User: The target is an acetyltransferase (GNAT) domain-containing protein from Bacillota.

Target sequence: MEHDYFVKCNGFILRPLRKSDLELLRKWRNSDNIRIWFLNQGIIDTNQQMKWFEKYVRKHNDLMFIIEETEELMRPVGAVALYNIDDHLLEAEFGRLMIGDSEARGKYLGLKVTKALCDFGFNTLKLKKIYLEVYEDNKPAIKIYKKCGFQYEREYIKNRRKIIVMQKMAERVMENEKED

Starting binder: DAVVVLGDGEDRDIGRRLSALFERFGADPDSLPGQLVRVAVPFLLGIASSASARLRDELRRDPRGRRRVAALEAANAEGDPDRVIDALERVVTS

Co-folded model of the target and the binder:
Amino acid sequence: MEHDYFVKCNGFILRPLRKSDLELLRKWRNSDNIRIWFLNQGIIDTNQQMKWFEKYVRKHNDLMFIIEETEELMRPVGAVALYNIDDHLLEAEFGRLMIGDSEARGKYLGLKVTKALCDFGFNTLKLKKIYLEVYEDNKPAIKIYKKCGFQYEREYIKNRRKIIVMQKMAERVMENEKED
Amino acid sequence: DAVVVLGDGEDRDIGRRLSALFERFGADPDSLPGQLVRVAVPFLLGIASSASARLRDELRRDPRGRRRVAALEAANAEGDPDRVIDALERVVTS
């Protein structure tokens, strides 16, 4: 959806995805080291990327961000989203995480972005639950999600690959208030 | 660490205007307009950024960059994010 959220954390900013970002997004998504971790592993051409964006802007439940690195590089380095947002259940899916710029890799940026977007989802969107899907053999990503407080929920098989569903619940603040 | 959100509640107008500036001018992070939009973000969020300070110093080496950075810094010194976003819109369109 079109949105105007800017989410700042140390060393980066998550800003709204715009039409002018689409070629960079397409380049990242089509790279071999990123493409293999998406459920649809096909190459995306310019027309497909534009058609996806035209549908994206009409949605009311999909917040995609560009990651701007703000410590050294001062440029776009990746993307991430909260999507399938349910206003009744107060739940959303985390995904589309890409660190596309090689100079931004190896700086724990994926971990930091995941934590910051979850905090945004819980504190600004008032979500009760955030969930994600990850290939079982993507052990580095599973480690990051566990460090972010995601826990195993269930698993299933699609296209002969095992997919893990993990979830994170909003922290309970009101009970702790009584014990102060 | 601490997460700061712009574009929620009272900051909604500044978020909308900043997002529009990224659409119009942010595509090339090495262009003068693309750099000006980026150096203003820490001011709008009320944060310090050594990378933004270094980029502002680089921009000052050229007269066009010097005048525009000076306008942004003068607006930020007023302590009002509305002044910063007003100045940013002016310097990227002039």

Reply: All structures and binding outcomes here are predictions from modelling, not measurements.

User: The first step changes binder leucine 18 to tyrosine and serine 19 to phenylalanine. What happens?

Reply: Both original residues sit in helix 1 against target Phe6, and Ser19 also hydrogen bonds to target Asp4 and Arg18. Predicted affinity falls sharply. The mutant cannot be placed reliably on the target, so its contacts are unknown. Two aromatic rings may crowd this patch, though neither can be blamed individually. The starting design remains the current lead.

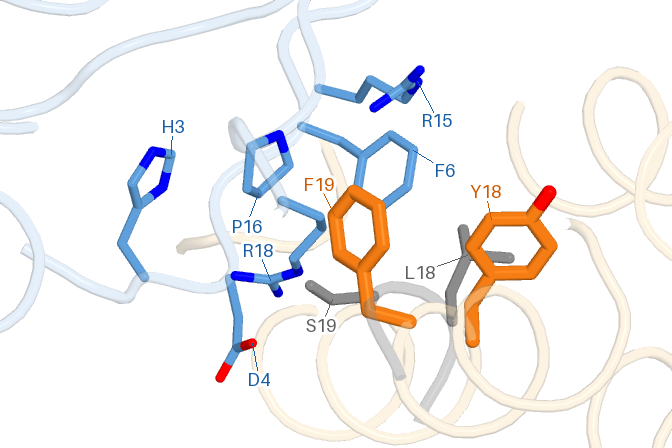
Leucine 18 to tyrosine and serine 19 to phenylalanine near target Asp4, Phe6 and Arg18, with old side chains gray, new ones orange and target residues blue. Throughout, dashed lines are the polar contacts of just the one model drawn; the text follows the consensus of the predictions, so the two can differ.

User: What about glutamate 23 to arginine?

Reply: Glu23, in helix 1, rests against target Arg18 and hydrogen bonds to the backbone of target Lys19. The modelled interaction gets much weaker, and the mutation is dropped. No dependable bound arrangement emerges. A likely cause is the charge reversal, which would put a positive side chain beside two positive target residues.

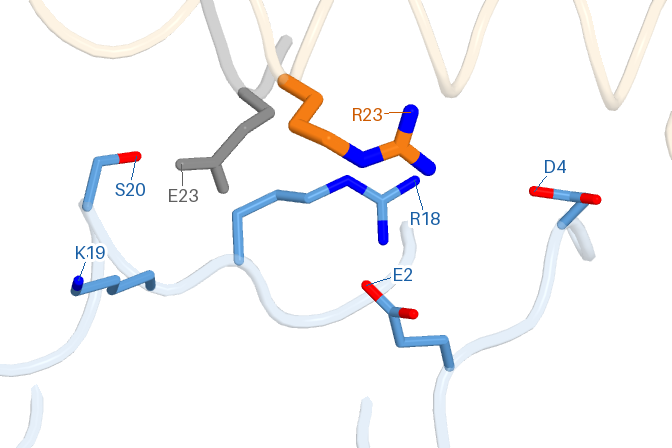
Glutamate 23 to arginine, with target Arg18, Lys19 and Ser20.

User: And serine 19 to alanine?

Reply: Ser19 touches target Phe6 and makes hydrogen bonds to target Asp4 and Arg18. Predicted binding is improved, making this the current lead. Ala19 keeps only the Phe6 contact, while binder Glu23 loses its bond to target Lys19 and lies near the like charge of target Glu2. A small, nonpolar, helix-favoring residue beside the ring apparently outweighs those costs.

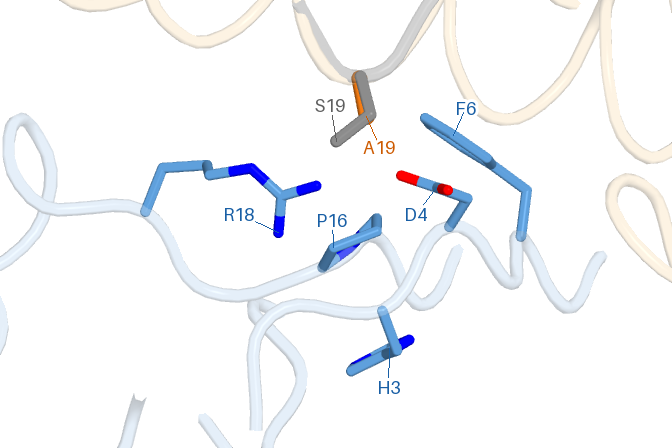
Serine 19 to alanine, with target Asp4, Phe6 and Arg18.

User: How does glutamate 23 to aspartate fare together with alanine 51 to valine?

Reply: Glu23 now lies near target Glu2, touches Arg18 and bonds through its backbone to Ser20. Binder Ala51, in helix 3, nestles against target Glu71 and Met74. Computed binding goes down a long way, so the pair is discarded. Asp23 touches target Arg18 and hydrogen bonds to Ser20, but Val51 finds no lasting contact, and binder Arg54 loses its bond to the backbone of target Glu71. The branched valine may dislodge helix 3, although this step alone cannot separate the mutations.

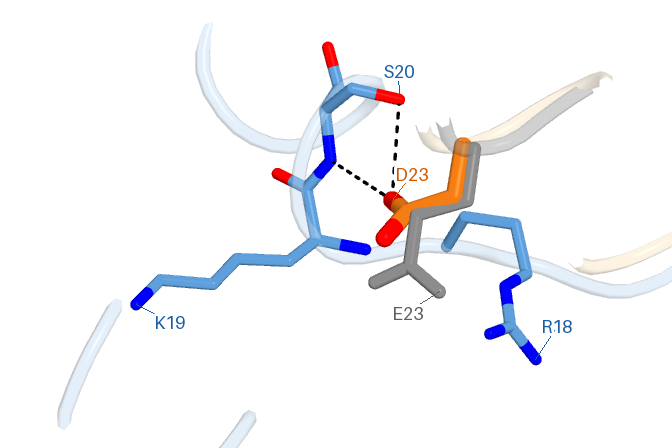
Glutamate 23 to aspartate in the double mutant, with target Arg18, Lys19 and Ser20.

User: What does glutamate 23 to aspartate do alone?

Reply: Glu23 starts with the same target neighbors, Glu2, Arg18 and Ser20. Predicted affinity rises, and this becomes the current lead. Asp23 stays against Arg18 and hydrogen bonds to both the backbone and side chain of Ser20, with no close approach to Glu2. Binder Ala19 also gains contact with target Pro16, and binder Phe22 with target Glu68. The shorter acid seems to fit Ser20 better, and the comparison points to Val51 as the problem in the previous step.

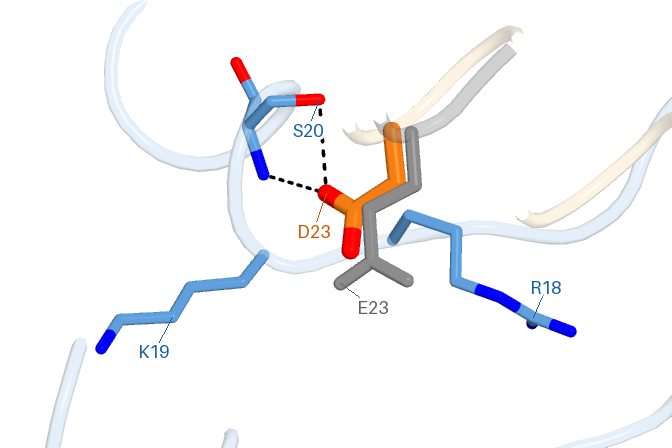
Glutamate 23 to aspartate alone, with target Arg18, Lys19 and Ser20.

User: What follows from arginine 16 to glutamine plus serine 52 to alanine?

Reply: Arg16, in helix 1, leans on target Asp4, while Ser52, in helix 3, only grazes target Met74. Predicted binding is essentially unchanged, and neither mutation is kept. Gln16 still meets Asp4 and Ala52 settles against Met74, but binder Ala19 loses target Pro16. The effects may be small, or they may cancel.

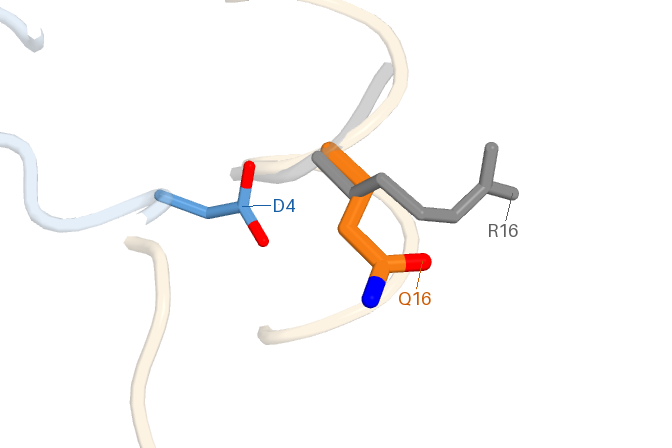
Arginine 16 to glutamine, with target Asp4.

User: How about valine 4 to glutamate?

Reply: Val4 belongs to the binder's strand and, in the current lead, just brushes target Phe6 and Val7. The modelled interaction gets weaker, so valine stays. Glu4 lies against target Lys8, forming a salt bridge and a hydrogen bond between the backbones. These favorable-looking contacts do not explain the result. One possibility is that glutamate supports a strand less well than valine does.

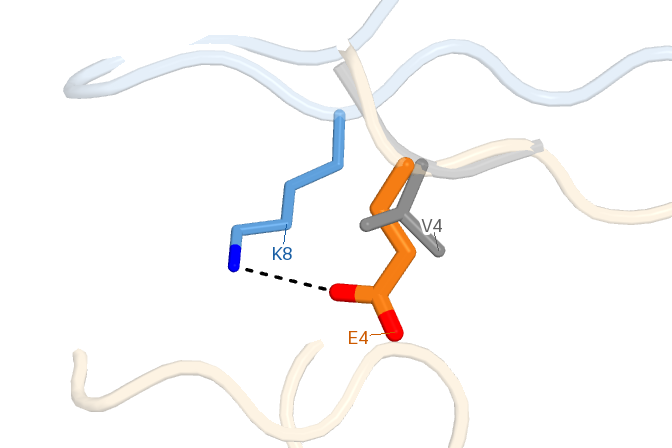
Valine 4 to glutamate, with target Lys8.

User: What is the effect of alanine 2 to proline?

Reply: Ala2 sits in a loop, in marginal contact with target Lys8 and Cys9. Computed binding holds about level, and the current lead stands. Pro2 is just as peripheral. Binder Phe22 loses target Glu68, and binder Ser49 loses a hydrogen bond to the backbone of target Thr70, which suggests that neither contact is decisive.

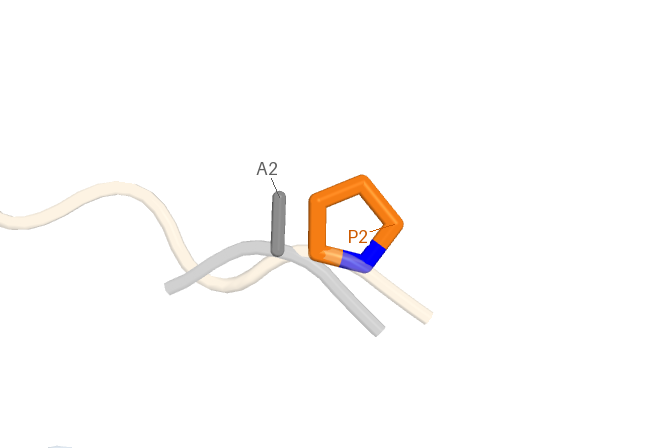
Alanine 2 to proline, with no target residue near enough to draw.

User: And leucine 45 to isoleucine?

Reply: Leu45, in helix 2, contacts target Lys8 and Ile13, and its backbone hydrogen bonds to that lysine. Predicted affinity stays about the same, so the mutation is not adopted. Ile45 retains only the packing against Lys8. A hydrophobic side chain of equal size seems to serve about as well despite the lost contacts.

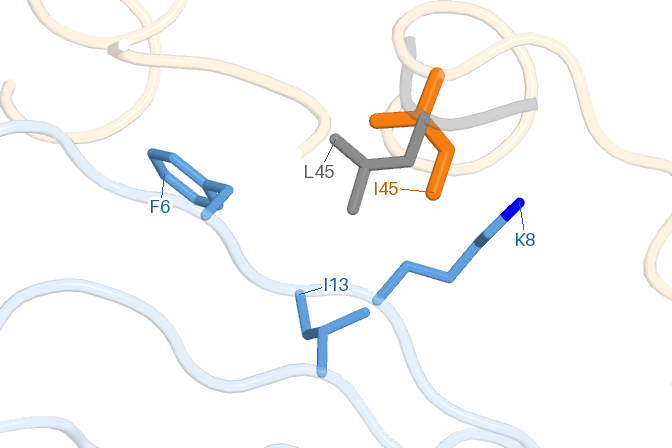
Leucine 45 to isoleucine, with target Phe6, Lys8 and Ile13.

User: What happens with arginine 16 to valine?

Reply: Arg16 rests on target Asp4. Predicted binding is reduced, and arginine is retained. Val16 still touches Asp4, while binder Ala19 loses target Pro16. That loss also occurs in the glutamine double mutant without a net penalty, so it is a poor explanation. Valine's low helix preference, or its nonpolar surface beside an acid, may matter more.

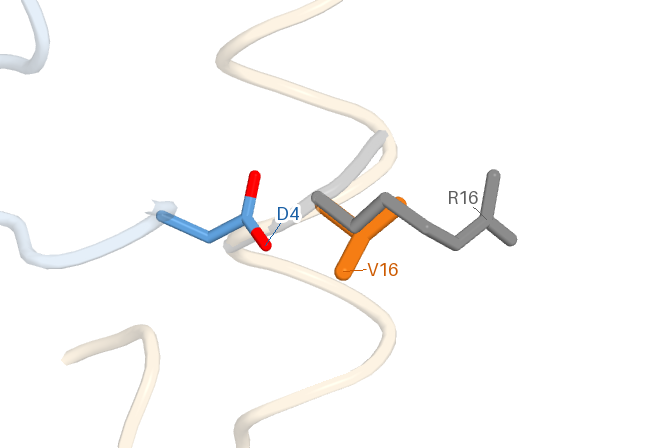
Arginine 16 to valine, with target Asp4.

User: This step pairs glycine 15 to alanine with leucine 55 to valine. How does it fare?

Reply: Gly15, in helix 1, hardly reaches target Asp4 and Phe6, and Leu55, in helix 3, lies against target Met74. Computed binding goes up, and both mutations enter the current lead. Ala15 now presses on Asp4 and Phe6, while Val55 keeps the Met74 contact. Binder Ala19, Phe22 and Ser49 lose their respective links to target Pro16, Glu68 and Thr70. The added methyl at position 15 plausibly fills a gap and steadies the helix, but neither mutation is tested alone, so the credit stays with the pair.

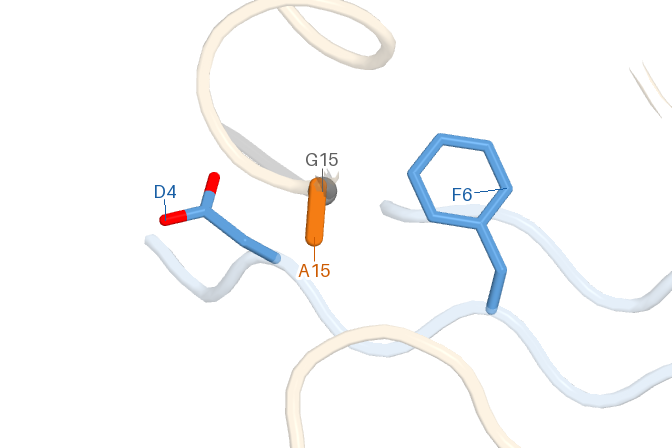
Glycine 15 to alanine, with target Asp4 and Phe6.

User: What about serine 50 to arginine?

Reply: Ser50, in helix 3, has no consistent contact with the target. The modelled interaction is about as strong as before, and serine stays. Arg50 finds no partner either, probably remaining in solvent. Binder Arg54 shifts its hydrogen bond from the backbone of target Glu71 to that of Glu72, and binder Val41 loses target Ile13.

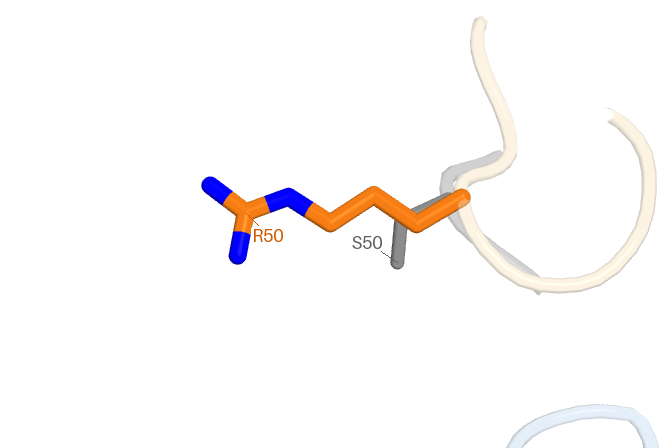
Serine 50 to arginine, with no target residue close enough to show.

User: How does leucine 45 to phenylalanine turn out?

Reply: In the current lead, Leu45 lies against target Lys8 only. Predicted affinity rises, and the mutation is carried forward. Phe45 keeps Lys8 and also reaches target Phe6. The larger ring probably spans a gap that neither leucine nor isoleucine fills, adding aromatic packing against a residue already bordered by the binder's strand and helix 1.

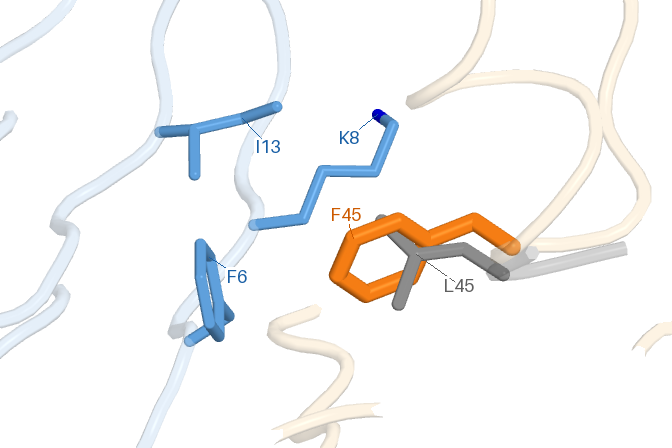
Leucine 45 to phenylalanine, with target Phe6, Lys8 and Ile13.

User: And alanine 2 to isoleucine?

Reply: Ala2 still only skims target Lys8 and Cys9. There is no real change in predicted binding, so the current lead is kept. Ile2 adds a glancing approach to target Asn10 without packing firmly anywhere. As with proline, the position seems too far out on the rim to contribute much.

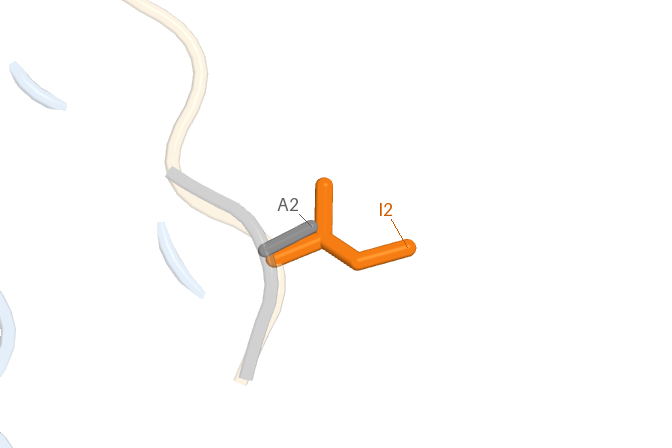
Alanine 2 to isoleucine, with no target residue within drawing range.

User: What does glycine 7 to tyrosine do?

Reply: Gly7, in the loop after the binder's strand, makes faint contact with target Asp4 and Tyr5. Computed binding goes down, and glycine remains. Tyr7 gains no stable contact, and binder Asp8 loses target Thr124, although binder Phe22 regains target Glu68. The loop may need a backbone shape that glycine adopts more easily.

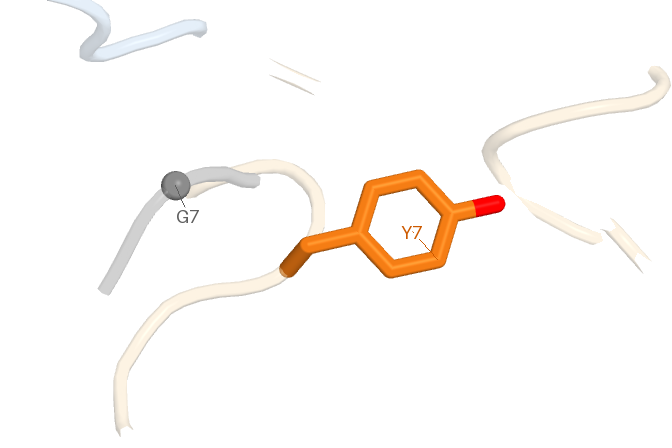
Glycine 7 to tyrosine, with the old binder overlaid on the new pose and no target residue near enough to draw.

User: What comes of valine 5 to phenylalanine?

Reply: Val5 extends from the binder's strand onto Phe120 in a target helix. The modelled interaction gets weaker, so the mutation is left behind. Phe5 touches both target Val7 and Phe120, and the contacts alone do not account for the decline. The ring may be too bulky to let the strand sit comfortably.

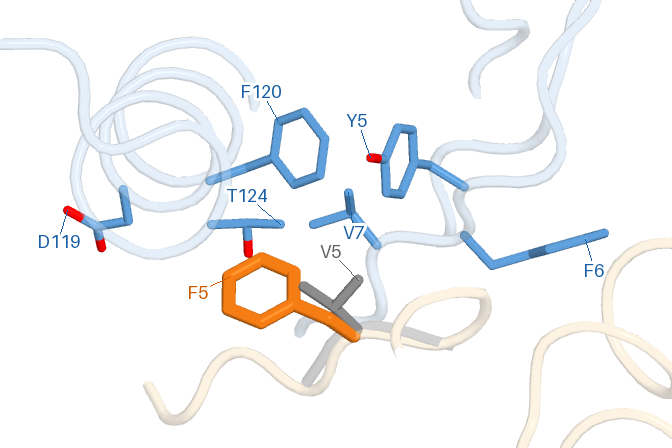
Valine 5 to phenylalanine, with target Val7, Asp119, Phe120 and Thr124.

User: How about proline 29 to alanine?

Reply: Pro29, in a binder loop, sits against target Arg75 and Pro76. Predicted binding is effectively unchanged, and proline stays. Ala29 keeps Arg75 but loses Pro76, suggesting that this particular contact adds little.

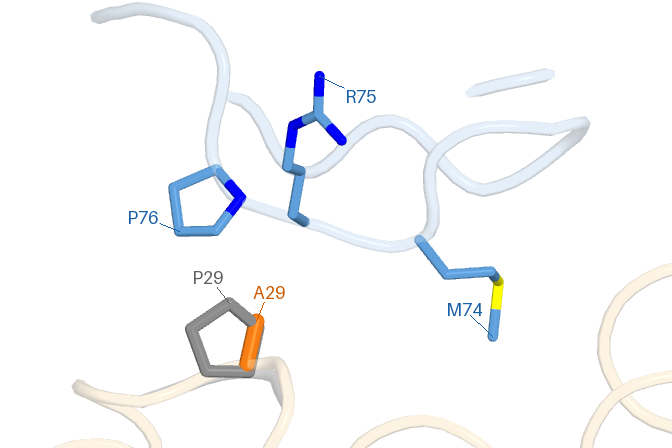
Proline 29 to alanine, with target Met74, Arg75 and Pro76.

User: Which design is best overall, and what does this target want from a binder?

Reply: The best design carries glycine 15 to alanine, serine 19 to alanine, glutamate 23 to aspartate, leucine 45 to phenylalanine and leucine 55 to valine. Its predicted binding is greatly improved over the start, and its interface is modelled with confidence.

Final binder: DAVVVLGDGEDRDIARRLAALFDRFGADPDSLPGQLVRVAVPFLFGIASSASARVRDELRRDPRGRRRVAALEAANAEGDPDRVIDALERVVTS

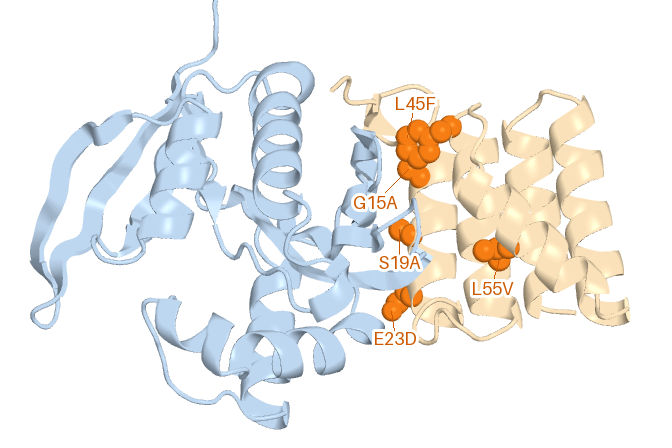
The whole final complex, with the target pale blue, the binder pale orange and side chains that differ from the start as orange spheres.

The predictions favor a binder strand that pairs with the target's own, through backbone hydrogen bonds from binder Val4 and Leu6 to target Lys8 and Phe6. Valine suits positions 4 and 5, with binder Val3 and Val5 resting on the target helix at Ala116, Asp119 and Phe120.

They also favor a nonpolar enclosure for target Phe6, built from binder Leu6, Leu18 and Phe22, small alanines at 15 and 19, and an aromatic ring at 45. Position 23 does best with a short acid that lies beside target Arg18 and hydrogen bonds to Ser20. Elsewhere, binder Arg38 forms a salt bridge with target Glu68, and binder Ala51 and Val55 cover target Met74, where position 51 appears to need a small residue.

The mutations tried at binder positions 2, 29 and 50 make little difference. The predictions argue against a positive charge at 23, paired aromatics at 18 and 19, valine at helical positions 16 and 51, glutamate at 4, and large rings at 5 or 7.